A binder for this site on an ArsR family transcriptional regulator has to solve a mixed chemical problem. Nonpolar side chains on the target's strands and loops lie among amides, a threonine and charged groups, so covering the greasy surface risks burying polar atoms without partners. The binder here is a nanobody, numbered sequentially along its chain rather than by an antibody scheme. All structures and outcomes come from comparing computed models, and none is measured.

The target sequence is: MTNFKCSLDILNECIPVFEMLKDRQRQQILVHLTEKGPLTVNEIVELSDLSRPAISHHLKLLLQSDLVTFNKIGTQRIYRAVLQPSILKLQELVDSLQRDL

The starting nanobody is: EVQLVESGGGLVQPGGSLRLSCAASGSIFSANVMAWYRQAPGKGRELVAGIVGINTLVYADSVKGRFTISRDNAKNTLYLQMNSLRPEDTAVYYCAFILFTAISPEPKEYWGQGTLVTVSS

Here is the predicted structure of the unmutated complex.
């Protein structure tokens, strides 16, 4: 089945990205990861005003929404931003709206 | 283009010391992981030590307290000081520089050719 999605379906797929990006603390985590490259959890905590459990919670949410990933090197998780899939999804929304309007 | 050249391997008696060097040539990159791996005959490659993130050091349990990883950013060189060497440290040692980009899900990995360390009486 090869149905194209309507603009509303594409928007609904983008909602998790918008939910993640509206939070100021998650914005700052993503900025750190894009500016400084991959970081351990402790390094993100050191750059932040938040506790380690709060940072871990935000990282879990970002991971579930595919805005970050991590690689394991020894015992360390090295988190990094992975923005391209979300950028492509947002571009799909823009393209679909341009076609439908 | 980045090329990695290891040096400092050789034959050493148990209890001895060696210092491995890994010089990066070509264009300079800000590597996100700089690490030493080793592979003993008949075994898979395993992490020995790494510098990850900004400055977080990682060591395999088997080398903690005996090996020290360090880097000299001015010379683009990664070092591994190996003290109190044991026969089980015998392996080919590889340096690796791993770069991550925000655009690609796959990291870009650079590996040296390896340098043999033999610990034997």
């Amino acid at each position: 089945m090869t149905n194209f999605k309507c603009s509303l379906d594409i928007l609904n797929e983008c909602i998790p990205v918008f939910e993640m990006l509206k939070d100021r603390q998650r914005q700052q985590i993503l900025v750190h990861l894009t500016e400084k490259g991959p970081l351990t959890v402790n390094e993100i905590v050191e750059l932040s005003d938040l506790s380690r459990p709060a940072i871990s919670h935000h990282l879990k949410l970002l991971l579930q929404s595919d805005l970050v990933t991590f690689n394991k090197i020894g015992t360390q998780r090295i988190y990094r931003a992975v923005l391209q899939p979300s950028i492509l999804k947002l571009q799909e929304l823009v393209d679909s709206l341009q076609r439908d309007l | 283009e980045v090329q990695l050249v290891e040096s400092g391997g050789g034959l050493v008696q148990p209890g001895g010391s060696l210092r491995l060097s890994c010089a990066a040539s070509g264009s300079i990159f800000s590597a996100n992981v700089m690490a030493w791996y080793r592979q003993a005959p008949g075994k898979g490659r395993e992490l020995v030590a790494g510098i990850v993130g900004i400055n977080t050091l990682v060591y395999a349990d088997s080398v903690k307290g005996r090996f020290t990883i360090s880097r000299d950013n001015a010379k683009n060189t990664l070092y591994l000081q190996m003290n109190s060497l044991r026969p089980e440290d015998t392996a080919v040692y590889y340096c690796a520089f791993i770069l991550f980009t925000a655009i690609s899900p796959e990291p870009k990995e650079y590996w040296g050719q390896g340098t043999l360390v033999t610990v034997s009486s």

In the starting model, the nanobody's V33 (CDR1), L47 (framework) and V52 (CDR2) gather around target I73. The CDR2 backbone at positions 54 to 56 hydrogen bonds to target E43, while N32 (CDR1) and F100 (CDR3) rest against target P38. Each mutant is built on the reference, the best design so far, and compared with it. Changes are always in the nanobody.

In the mutant with G to H at position 53, A to G at 102 and P to Y at 105, predicted recognition of the target is far poorer. Originally G53 grazes target P38 and E43, A102 brushes target residues 81 to 84, and the P105 backbone hydrogen bonds to target R80. The mutant cannot be placed reliably, so its contacts are unknown.

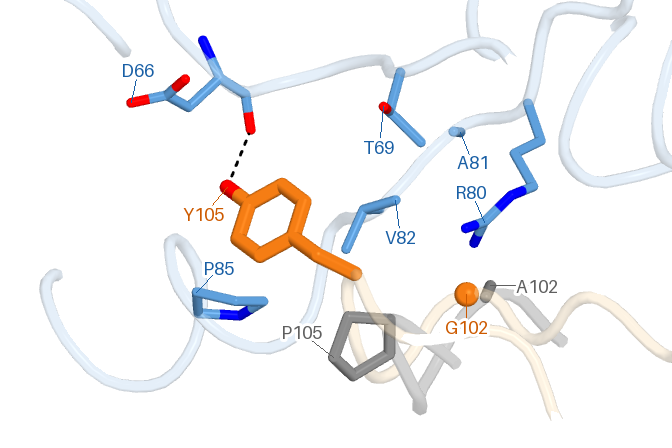
P105Y and A102G near target R80, A81 and V82, with old side chains gray, new ones orange and target residues blue. In every panel, a dashed line is a polar contact in that particular model; the description keeps to bonds found in a majority of the models.

Versus the reference, G to H at position 53 with A to G at 102 is predicted to bind far worse, again without a dependable pose. The damage therefore does not require the change at 105. Histidine may crowd the E43 region of the target, or glycine may loosen CDR3.

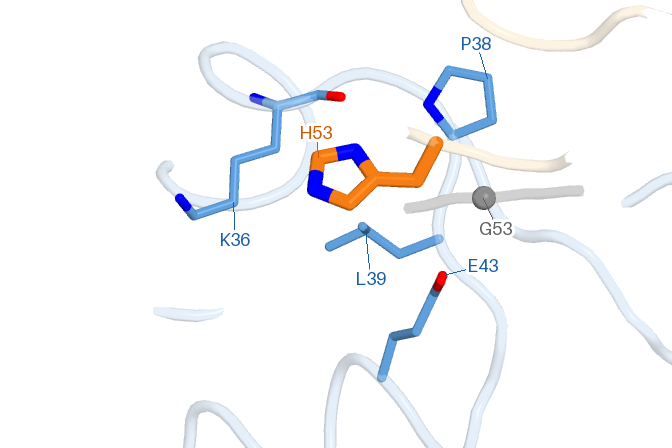
G53H near target P38, L39 and E43.

If V to R at position 33 and I to P at 54 are introduced, the prediction is a large impairment, with no trustworthy pose. Arginine brings charge where valine meets target I73. Proline removes the backbone NH from a residue that hydrogen bonds to target E43 through its backbone. Either could be costly.

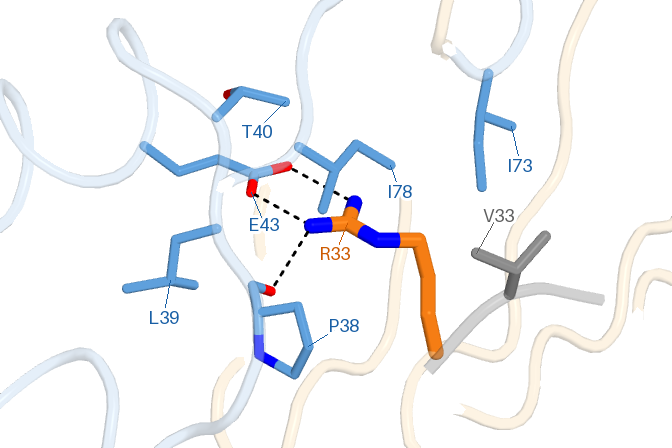
V33R near target T40, I73 and I78.

With N to Y at position 32 and F to M at 100, predicted recognition is better. N32 touches only target P38, whereas Y32 also reaches target I78 and hydrogen bonds to target N71. M100 keeps the phenylalanine's contacts with target P38 and R80 but gives up N71, and the nanobody's P107 settles against R80. Tyrosine plausibly suits this patch by offering both a nonpolar face and a hydroxyl, though the changes share the credit. This mutant becomes the reference.

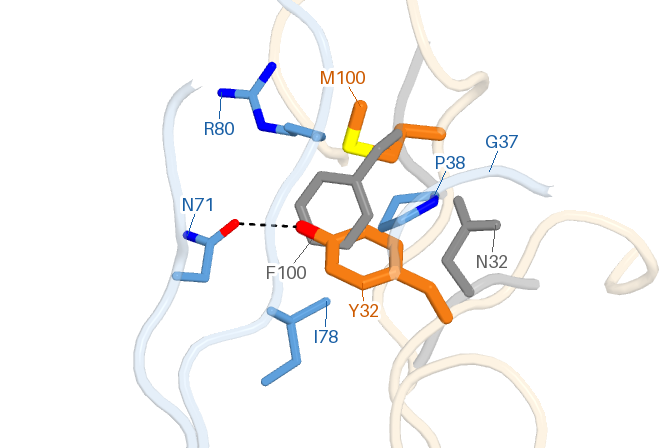
F100M and N32Y beside target P38, N71, I78 and R80.

Against this reference, Y to K at position 32, V to L at 33 and I to R at 54 are predicted to bind far worse. No convincing complex emerges. Positive charges replace the ring over target P38 and the isoleucine against target L39, and any attraction to nearby E43 apparently fails to compensate.

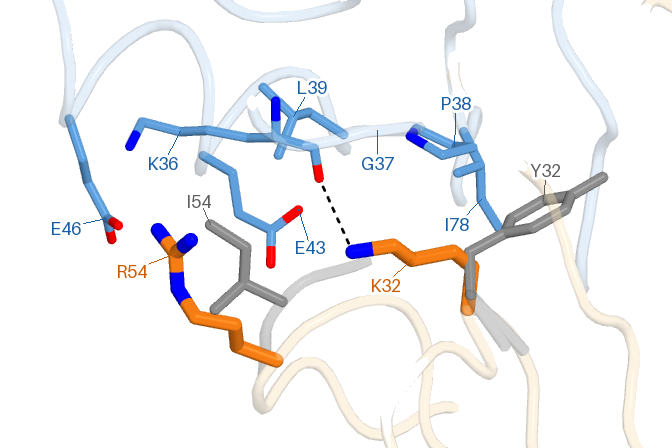
Y32K and I54R near target P38, L39 and E43.

Introducing G to Q at position 53, T to S at 56 and V to R at 58 brings a large predicted impairment and an uncertain pose. In the reference, T56 hydrogen bonds to target T40 and E43, and both T56 and V58 lean on target Q76. Serine keeps the hydroxyl but loses a methyl, while the other changes add bulk that may not fit.

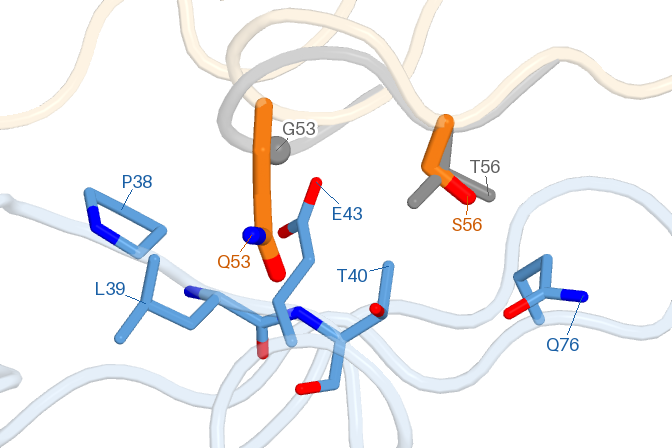
G53Q and T56S, laid onto the earlier design's pose, near target P38, T40 and E43.

In the mutant with V to I at position 52 and I to L at 103, predicted recognition is essentially intact. I52 keeps target I73 and Q76 and trades I78 for T40, while the nanobody's T56 slips off Q76. Position 103 has no lasting contact either way. The extra carbon at 52 seems to rearrange packing without improving it, and the reference stays.

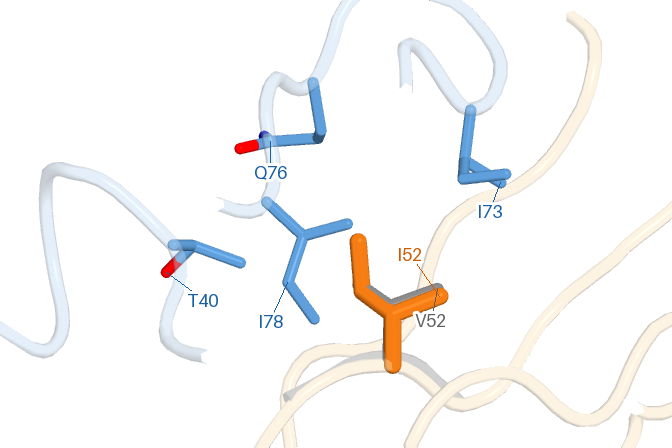
V52I among target T40, I73, Q76 and I78.

Versus the reference, Y to N at position 32 with V to I at 52 is predicted to bind worse. N32 holds target P38 but loses I78 and the hydrogen bond to N71, although the nanobody's M100 now touches N71. I52 sits as it does in the previous mutant, where it is tolerated, so losing tyrosine is the likelier cause.

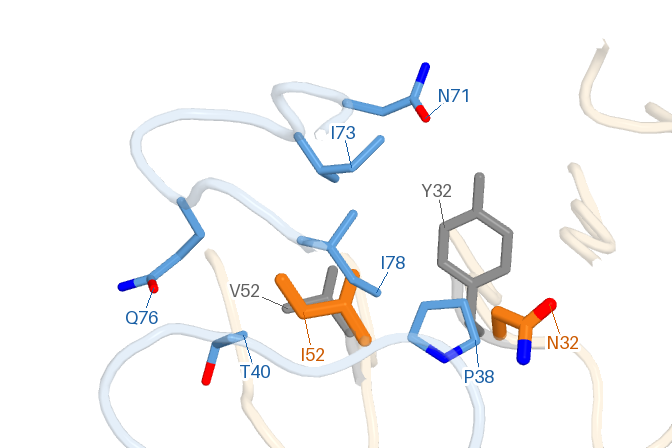
V52I and Y32N near target P38, T40, N71 and I78.

If V to L at position 52 and A to F at 102 go in, predicted binding hardly changes. Leucine keeps valine's contacts with target I73, Q76 and I78 and adds T40. F102 only skims target T34, where alanine had no steady partner. The added contact brings no evident benefit, and neither change is kept.

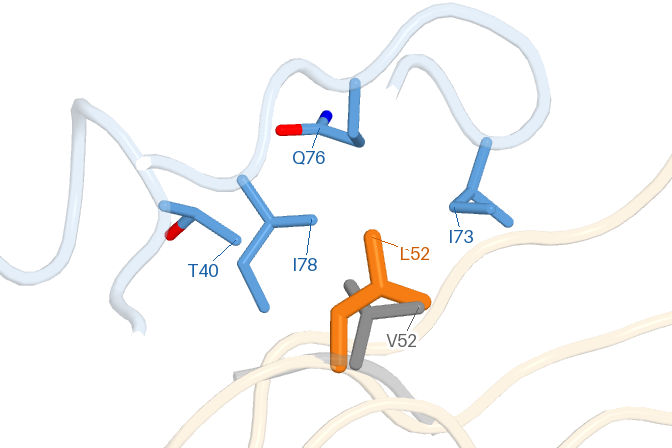
V52L among target T40, I73, Q76 and I78.

With M to L at position 100, A to G at 102 and I to V at 103, predicted recognition is better. L100 stays on target P38 but lets go of R80, and positions 102 and 103 make no steady contact before or after. The contacts do not explain the gain, which may involve the shape of CDR3. All these changes enter the reference. Since G102 is acceptable here, suspicion for the earlier losses shifts toward H53.

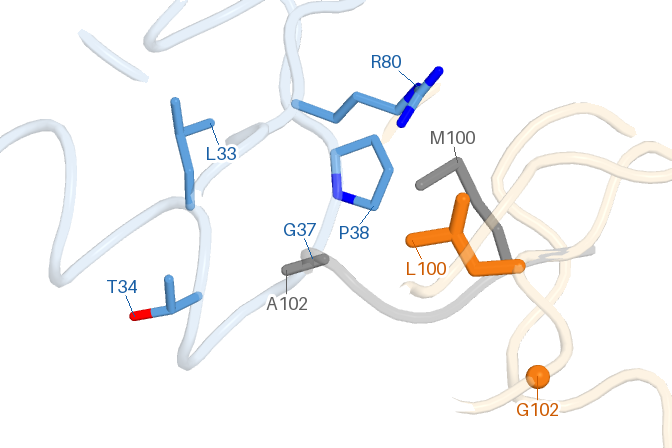
M100L and A102G near target T34, P38 and R80.

Compared with the new reference, Y to E at position 32 with V to T at 52 is predicted to bind far worse, and its placement is unresolved. Both positions normally touch target I78. A carboxylate and a hydroxyl probably pay a price for shedding water against that nonpolar side chain.

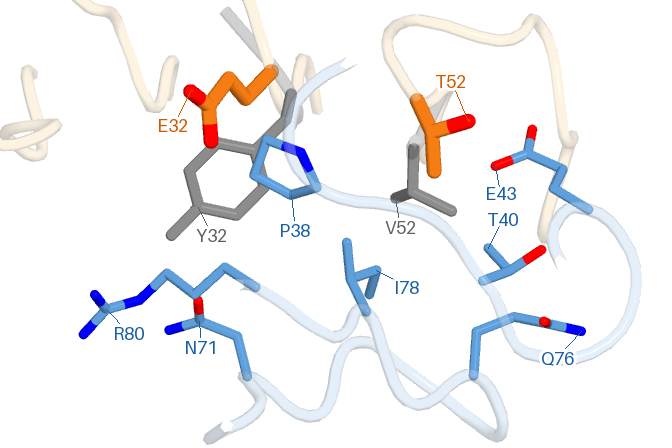
V52T and Y32E, laid onto the earlier design's pose, near target P38, N71 and I78.

Making Y to F at position 32 and I to L at 54 leaves predicted binding about the same. F32 still covers target P38, N71 and I78 without the hydrogen bond, suggesting that the ring matters more than the hydroxyl. L54 keeps the backbone bond to target E43 but no longer packs against it or L39, and the nanobody's T56 leaves target Q76. The reference is unchanged.

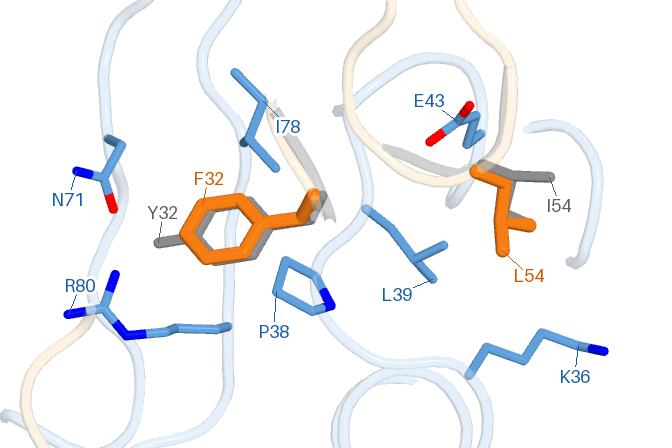
Y32F and I54L near target P38, L39, E43 and N71.

In the mutant with Y to Q at position 32 and V to F at 33, predicted recognition is far poorer, with no settled pose. Glutamine can hydrogen bond but lacks the ring's broad face, and phenylalanine may overfill valine's place beside target I73.

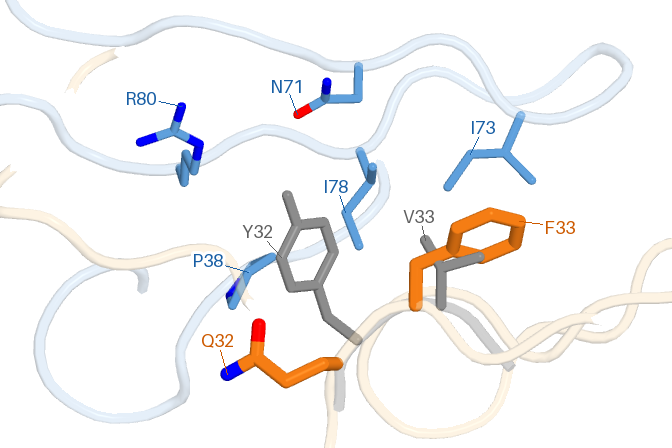
Y32Q and V33F near target P38, N71 and I73.

Versus the reference, Y to V at position 32 with T to N at 56 is predicted to bind far worse. No reliable complex is available to inspect. Valine is probably too short to span target P38, N71 and I78, and asparagine may not reproduce threonine's fit against target T40 and E43.

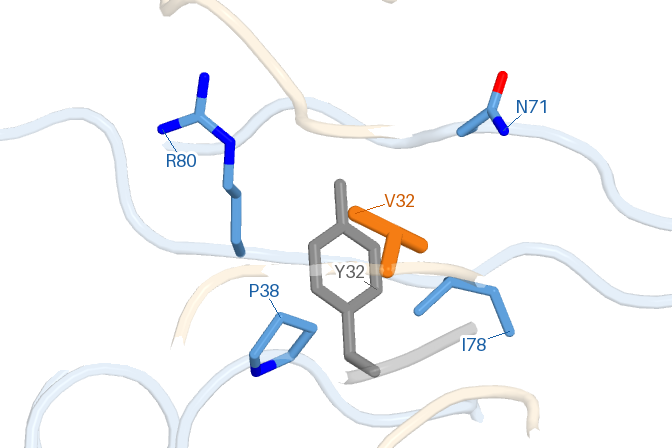
Y32V near target P38, N71 and I78.

If Y to V at position 32, V to I at 33 and V to P at 52 are combined, a large impairment is predicted and the pose is indeterminate. The new residues are all nonpolar, so greasiness alone seems insufficient. Besides the ring being lost, proline may distort CDR2 where valine meets target I73, Q76 and I78.

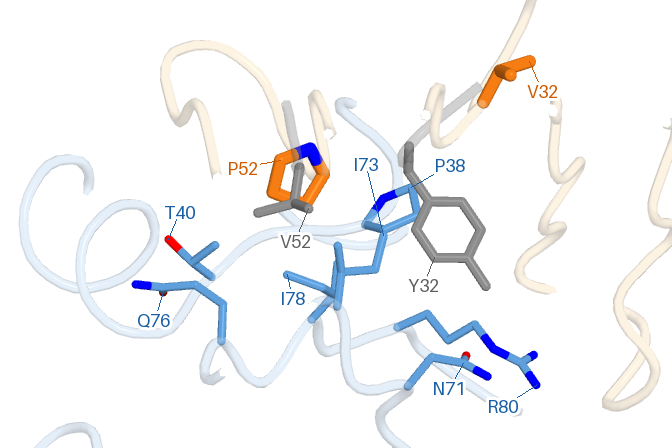
V52P and Y32V near target P38, I73, Q76 and I78.

With Y to N at position 32, N to D at 55 and S to T at 104, predicted recognition is far poorer. N32 again keeps only target P38, while L100 spreads onto target N71 and I78. The nanobody's T101 and T104 gain backbone hydrogen bonds to target R80 as P107 leaves it. D55 retains the backbone bond to target E43 but brings a like charge close by. That repulsion and the missing ring may outweigh the new contacts.

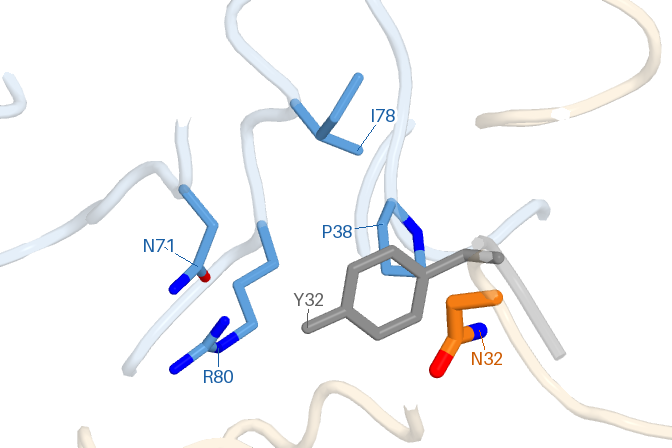
Y32N near target P38, N71, I78 and R80.

Against the reference, V to I at position 33, V to N at 52 and P to E at 107 are predicted to bind far worse, without a credible pose. Both valines touch target I73, and a bulkier residue or a polar amide could disturb that cluster. Glutamate might pair with target R80, where proline rests, but no rescue is evident.

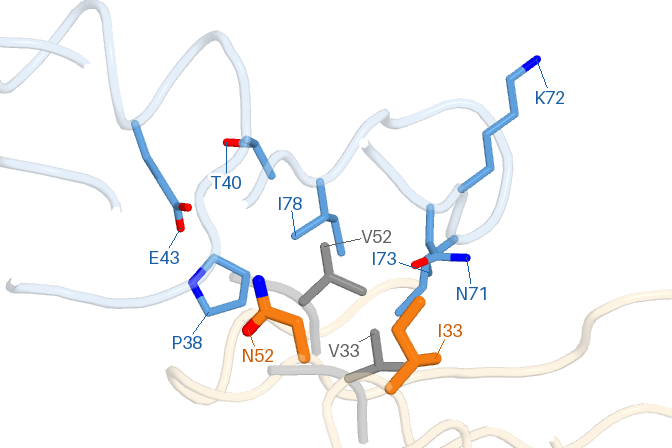
V52N and V33I near target T40, I73 and I78.

Introducing V to I at position 33, T to V at 56 and V to G at 58 gives a large predicted impairment and leaves the pose in doubt. Valine mimics threonine's shape but cannot make its side-chain hydrogen bond to target E43, and glycine removes the side chain lying against target Q76. No single change can be blamed.

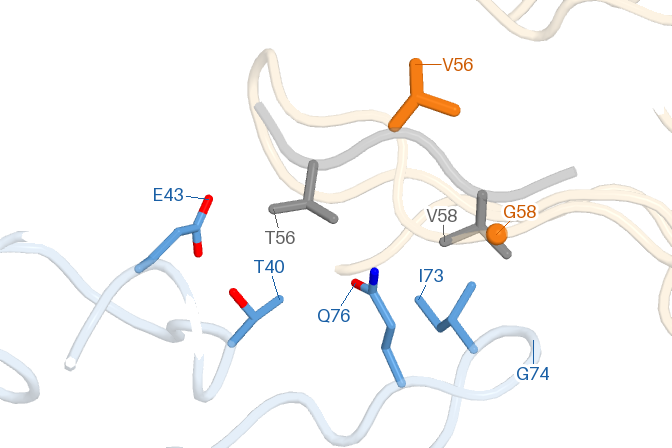
T56V and V58G near target T40, E43 and Q76.

In the mutant with V to D at position 52 and I to V at 98, predicted recognition is far poorer, and no pose can be trusted. I98, in CDR3, only brushes target I73, whereas V52 nestles among target I73, Q76 and I78. Placing a charge in that spot is the likelier problem.

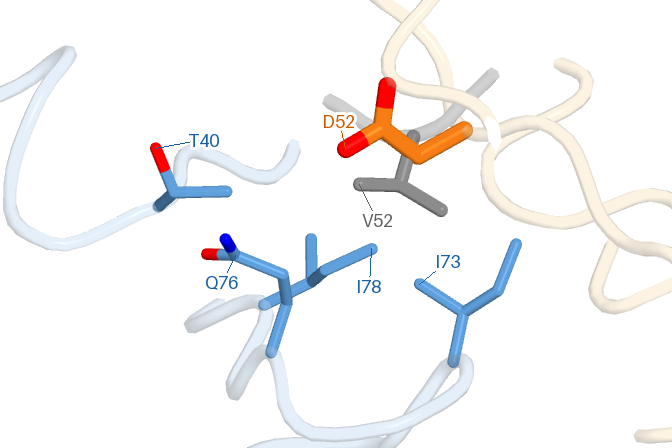
V52D among target T40, I73, Q76 and I78.

The best design is therefore the reference carrying N to Y at position 32, F to L at 100, A to G at 102 and I to V at 103. It is predicted to bind far better than the starting nanobody, with a confidently modelled interface.

Its sequence is: EVQLVESGGGLVQPGGSLRLSCAASGSIFSAYVMAWYRQAPGKGRELVAGIVGINTLVYADSVKGRFTISRDNAKNTLYLQMNSLRPEDTAVYYCAFILLTGVSPEPKEYWGQGTLVTVSS

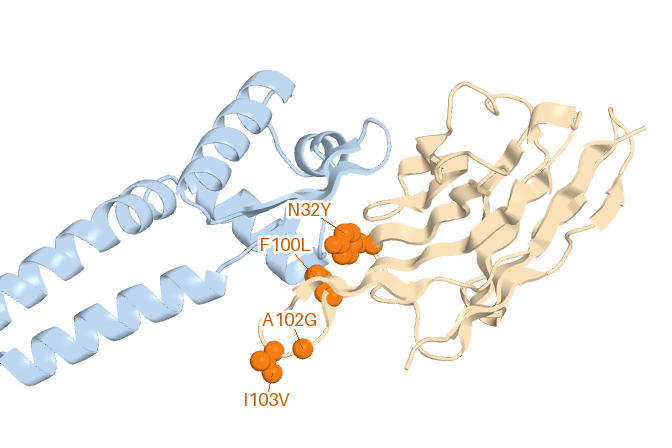
The whole final complex, with the target pale blue, the nanobody pale orange and side chains that differ from the start as orange spheres.

For this target, the predictions favor an aromatic ring at nanobody position 32, tyrosine or phenylalanine, spanning target P38, N71 and I78. They favor an aliphatic cluster around target I73, built from V33, L47 and valine, isoleucine or leucine at 52. The backbone at 54 to 56 should keep its hydrogen bonds to target E43, supported by G53, isoleucine or leucine at 54, T56, and V58 against target Q76. In CDR3, the favored arrangement puts L100 on target P38 and P107 on target R80, with the small G102 and V103 making no steady contact.

The predictions argue against non-aromatic residues at 32, larger ones at 33 or 53, polar residues or proline at 52, and replacing T56. Because these changes always come with others, each warning is an inference, best supported at positions 32 and 52, where tolerated and damaging mutants can be compared.